# Reading a minibinder interface on SdhE

The surface covered by this 70-residue minibinder lay on the FAD assembly factor SdhE from Alphaproteobacteria. It ran along a helix bearing lysines, an arginine and a phenylalanine, through the following loop, and onto neighboring helices with acidic side chains.

Target sequence: MTDDLTVMRKKLLFRAEHRGFKEADIVIGGFVRSRLEVLDREGLDALELLLSAPDQELYAWIMEREAVPAERDASLIADIRRFVAAGGAKQL

Starting binder sequence: SEAERRRERIEEPLRTNPAGREAFYRRTDEAYDRALEANPNVVTLEIVGFRPPGPDGAPLEVEFRPRLPQ

Computed backbone of the complex, before any changes:
Amino acid sequence: MTDDLTVMRKKLLFRAEHRGFKEADIVIGGFVRSRLEVLDREGLDALELLLSAPDQELYAWIMEREAVPAERDASLIADIRRFVAAGGAKQL
Amino acid sequence: SEAERRRERIEEPLRTNPAGREAFYRRTDEAYDRALEANPNVVTLEIVGFRPPGPDGAPLEVEFRPRLPQ
């Protein structure tokens, strides 16, 4: 029987890769795919909450076009920004 | 590519429809629960049918097919 974390990881990856525009799919999906197996439950909960944000807002935070709201996980967004800066989400 | 066609057909129409997008994710969550309960080896879901919510109030329709490892 598949455990809760395995199911949660599959659901989060699907959400991360089906965002609504190409750049968000690549950046957010790539980051999530790179981190899913090393995140514990607390990290997966933080990721789930971040993925609930509207796509355009989340992408604007990652690309530093808008400031991260105080209620959002700035540390997790910084991790995604570092992933992008390292070339981990190459745009096609 | 298939991912680009999926974005144009499914995800882009939902981008400006938050309620439709939540319904889509709720349907994918439910589909994952059923698929993985039936077969823990499922790797992802393939979307085999989709109709976005209509302006006339017609609900979103989506059908999934579980994909197994090769």

All structures and binding outcomes here were computed, with no experiments behind them. Each design was compared with its parent, meaning the best sequence up to that point.

## 1. V43M

Val43, on the binder's first strand, only grazed target Lys10. Per the model, V43M probably left recognition of the target intact. Met43 made a backbone hydrogen bond to Lys10, while binder Arg7 stopped packing against target Asp25. A backbone bond needs no particular side chain, so methionine may have had little to add. The parent was kept.

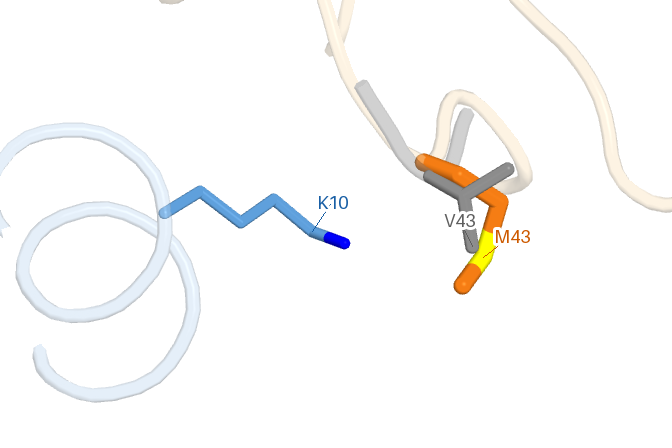
V43M beside target Lys10, with the old side chain in gray, the new one in orange and the target's residues in blue. In every panel, a dashed line is a polar contact in that particular model; the description keeps to bonds found in a majority of the models.

## 2. Y25L

Tyr25, on the binder's second helix, rested against target Arg15 and hydrogen-bonded to the backbone of target His18. Variant Y25L behaved as a compromised binder in the prediction and was dropped. No reliable pose emerged, but a branched, purely nonpolar side chain plausibly suited this charged, polar spot poorly.

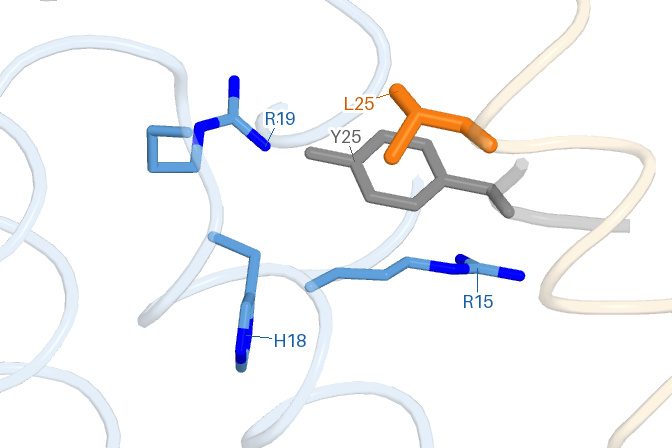
Y25L with target Arg15, His18 and Arg19.

## 3. E11Y

Glu11, on the binder's first helix, touched target His18 and sat near the like charge of target Asp25. The predicted binding outcome for E11Y, relative to the parent, was a wash. Tyr11 lay against target His18 and Arg19. Trading the acid for a ring was apparently not enough to matter, and Glu11 stayed.

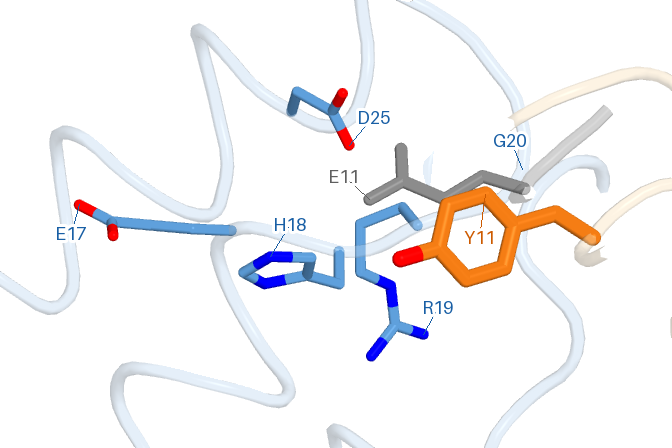
E11Y with target Glu17, His18, Arg19, Gly20 and Asp25.

## 4. Y32E

Tyr32, on the binder's second helix, nestled among target Lys10, Lys11 and Phe14. According to the model, Y32E probably impaired recognition, and it was set aside. The variant could not be placed with confidence. An acid beside lysines looks attractive, but the ring's contact with their hydrocarbon stems and with Phe14 was likely worth more.

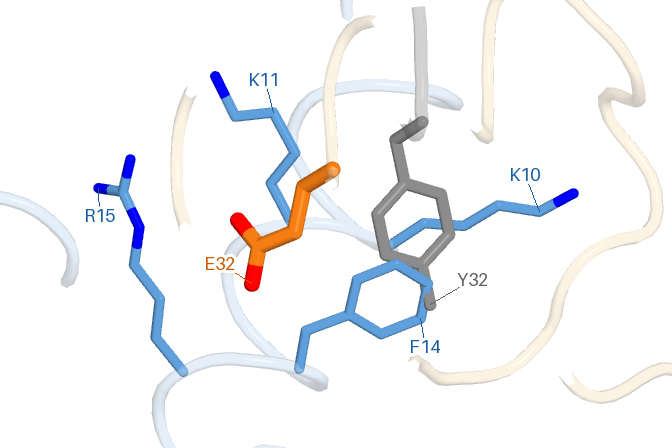
Y32E with target Lys10, Lys11, Phe14 and Arg15.

## 5. T28I

Binder Thr28, a helical turn earlier, leaned on target Phe14. T28I came out as a weaker predicted binder and was not kept. There was no dependable structure to inspect, though one possibility is that the larger isoleucine crowded the ring.

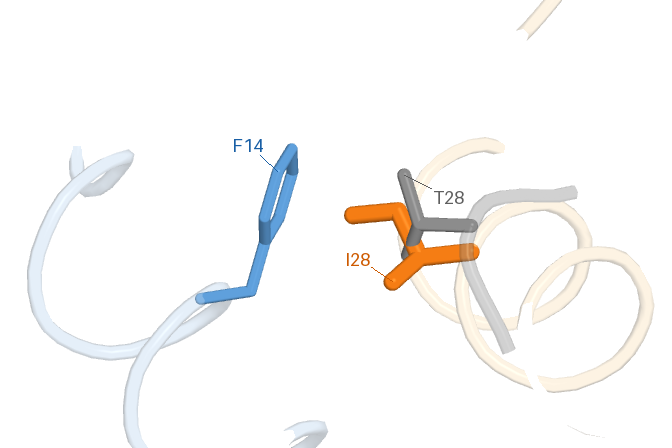
T28I next to target Phe14.

## 6. P40D

Pro40, in the loop after the binder's second helix, made only glancing contact with target Thr2. Against the parent, the computed outcome for P40D was a loss, so proline stayed. The pose was uncertain, and so faint a contact does not explain the result. Proline may have helped hold the loop's shape.

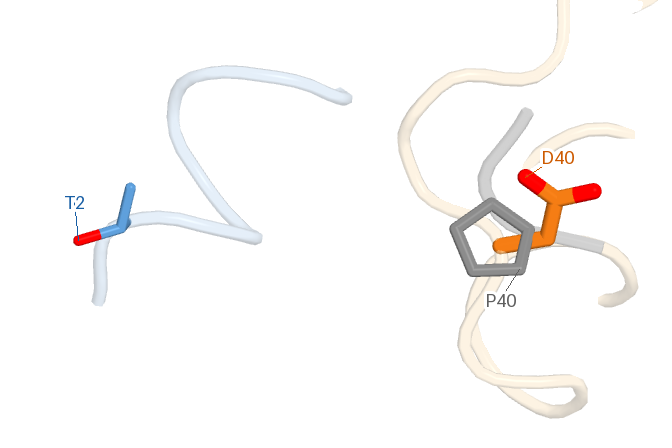
P40D near target Thr2.

## 7. D33T

Asp33, on the binder's second helix, formed a salt bridge with target Lys11. The model indicated that D33T probably weakened recognition, and the parent stood. No trustworthy pose was obtained, but neutral threonine cannot supply that charge pairing, which was the likely cost.

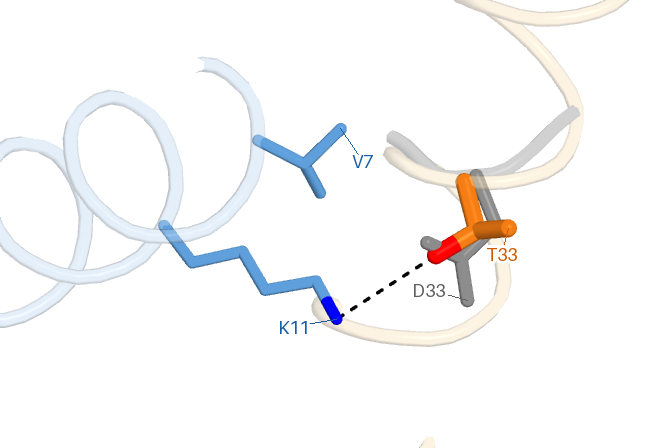
D33T with target Val7 and Lys11.

## 8. L36K

Leu36, toward the end of the same binder helix, packed against target Val7 and Lys10. Variant L36K was modelled as a severely compromised binder and was discarded. Its contacts could not be assigned reliably. Presumably a positive charge was unwelcome between a nonpolar valine and another lysine.

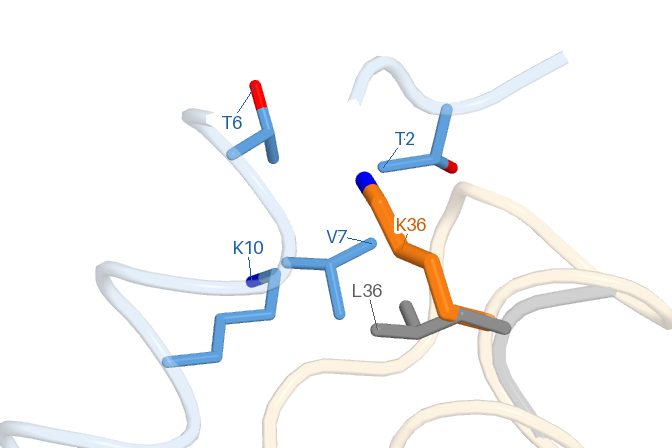
L36K laid onto the parent's pose, with target Thr2, Thr6, Val7 and Lys10.

## 9. Y25E

This replacement returned to binder Tyr25, which contacted target Arg15 and the backbone of target His18. The predicted result for Y25E was a draw with the parent, and tyrosine was retained. Glu25 still lay against Arg15 but lacked the hydrogen bond, and binder Arg21 lost its salt bridge to target Asp55. An acid near Arg15 may have offered electrostatic compensation that leucine could not.

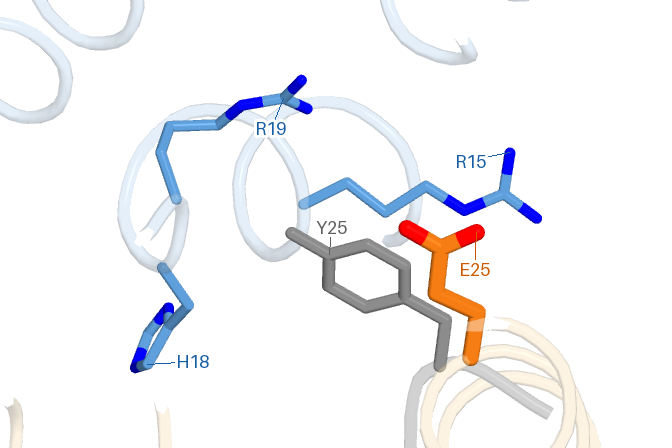
Y25E with target Arg15, His18 and Arg19.

## 10. Y32F

Y32F removed only the hydroxyl from binder Tyr32, the ring set among target Lys10, Lys11 and Phe14. Per the model, it probably enhanced recognition greatly, and this design became the parent. Phe32 kept the same partners, while binder Glu11 picked up contact with target Arg19. Those contacts hardly explain so large an effect. A site that favors nonpolar packing and penalizes burying polar groups would fit both this result and Y32E.

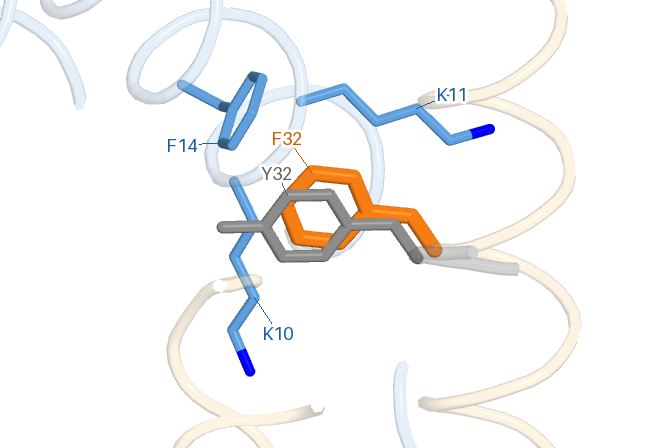
Y32F with target Lys10, Lys11 and Phe14.

## 11. E11Y

In the Y32F parent, binder Glu11 touched target His18 and Arg19. Here E11Y behaved, in the prediction, as a binder equivalent to the parent and was not adopted. Tyr11 met the same residues, and binder Arg6 lost contact with His18. As before, tyrosine seemed to offer nothing decisive.

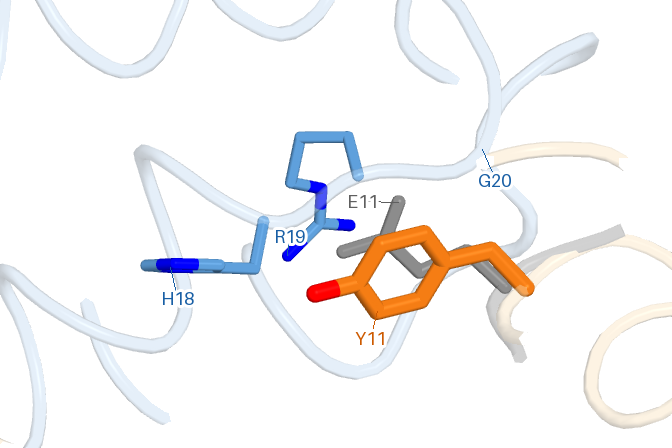
E11Y with target His18, Arg19 and Gly20.

## 12. E11R

E11R reversed the charge of binder Glu11, still lying against target His18 and Arg19. The computed binding outcome was a large gain, making Y32F/E11R the parent.

Arg11 lay along target Gly20, Phe21 and Lys22 and formed a salt bridge with target Asp25. Its neighbors shifted too. Binder Arg7 gave up Phe21 and Lys22 for His18, which binder Arg6 released. Binder Leu14 met target Arg19, and the binder's Arg15 hydrogen-bonded to the backbone of Gly20. The benefit likely came from giving Asp25 a partner while reseating the first helix along the target loop.

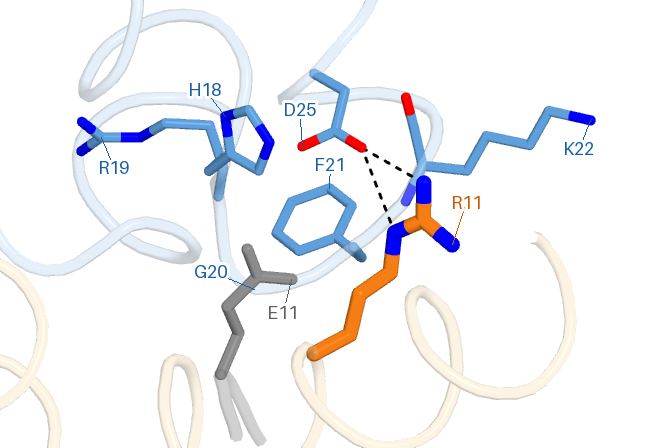
E11R with target His18 through Lys22, and Asp25.

## 13. L36A

L36A trimmed binder Leu36, which had covered target Val7 and Lys10. The model suggested that recognition was probably preserved, and leucine stayed. Ala36 merely brushed Val7. Although L36K had a different parent, the comparison implied that its penalty came more from adding lysine than from losing leucine.

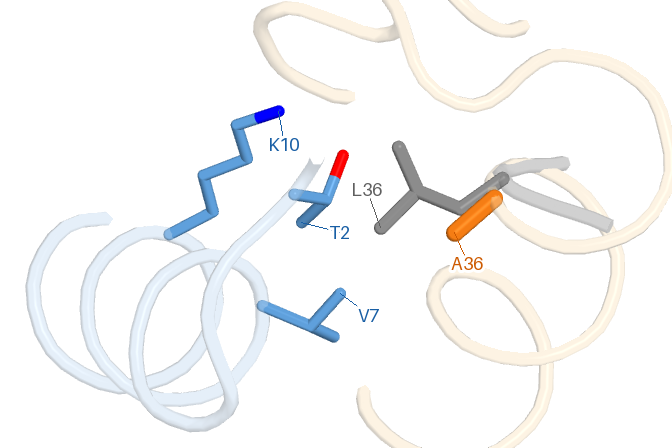
L36A with target Thr2, Val7 and Lys10.

## 14. P13F

Pro13, within the binder's first helix, had no consistent contact with the target. Variant P13F behaved as an improved binder in the model, and Y32F/E11R/P13F became the parent. Phe13 made no lasting contact either. Elsewhere, binder Arg21 regained the salt bridge to target Asp55 seen in the starting design, and binder Phe24 came away from target Phe14. The effect was probably indirect: proline lacks the backbone NH used in helical hydrogen bonding, so replacing it may have steadied the helix.

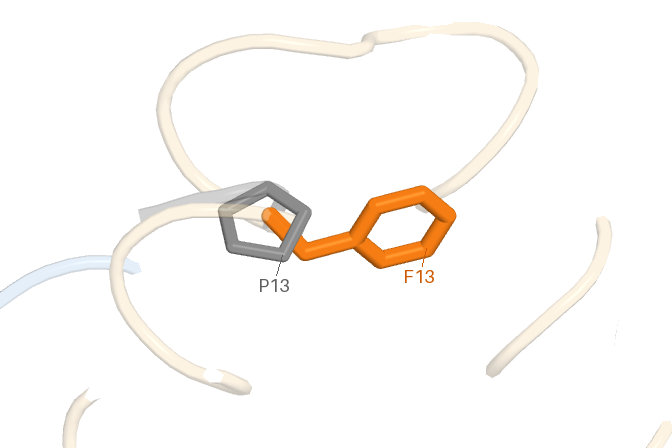
P13F, with no target residue near enough to be drawn.

## 15. I47N

Ile47, on the binder's first strand, sat against target Phe14. Compared with the parent, I47N was predicted to be a wash and was not carried forward. Asn47 had no persistent target contact, while binder Leu14 gained one with target His18. Ile47 may have been dispensable because other binder residues also covered Phe14.

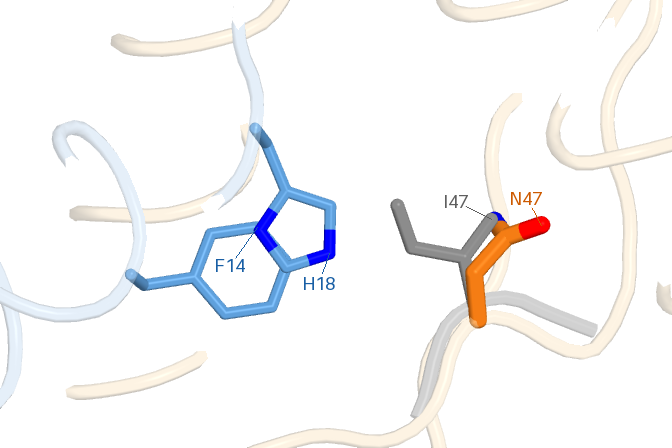
I47N with target Phe14 and His18.

## 16. R11H

Binder Arg11 ran along target Gly20, Phe21 and Lys22 and paired with target Asp25. Per the model, R11H probably left recognition unchanged, so arginine remained. His11 kept that packing and both touched and hydrogen-bonded to Asp25, though binder Arg7 lost contact with target His18. A hydrogen bond could apparently stand in for the salt bridge. Neither glutamate nor tyrosine had made such a bond to Asp25.

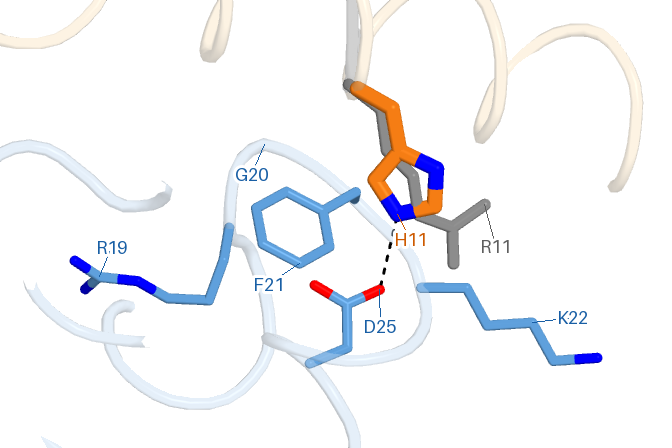
R11H with target Arg19, Gly20, Phe21, Lys22 and Asp25.

## The best design and what the target wants

The best design was Y32F/E11R/P13F, predicted to bind far better than the starting sequence.

Final binder sequence: SEAERRRERIREFLRTNPAGREAFYRRTDEAFDRALEANPNVVTLEIVGFRPPGPDGAPLEVEFRPRLPQ

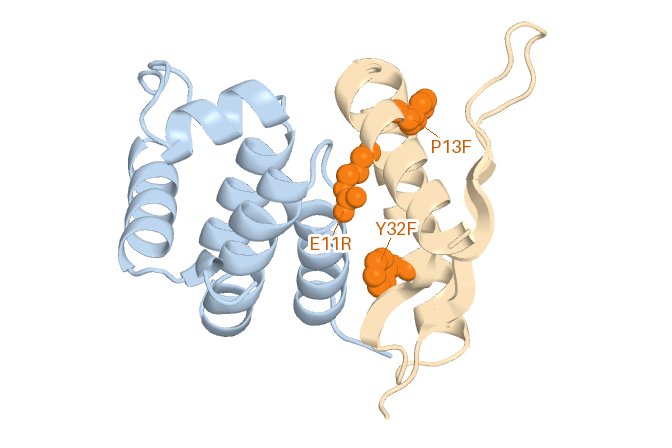
The whole final complex, with the target in pale blue, the binder in pale orange and the side chains that differ from the start as orange spheres.

Along the target's basic helix, the predictions favored a nonpolar ring at binder position 32, against target Lys10, Lys11 and Phe14. They also preferred threonine to the bulkier isoleucine at 28, and an acid at 33 for Lys11. Binder Asp29 paired with target Arg15, and binder Arg21 with target Asp55, though neither was varied.

At the target loop, the predictions favored a side chain at binder position 11 that could follow target Gly20 to Lys22 and bond to Asp25, as arginine and histidine did. Binder position 25 accepted tyrosine or glutamate, and phenylalanine beat proline at 13, probably through the binder's own structure.

Methionine at 43, asparagine at 47 and alanine at 36 were tolerated. The binder replacements to avoid, on these predictions, were leucine at 25, glutamate at 32, threonine at 33, aspartate for the loop proline at 40 and, above all, lysine at 36.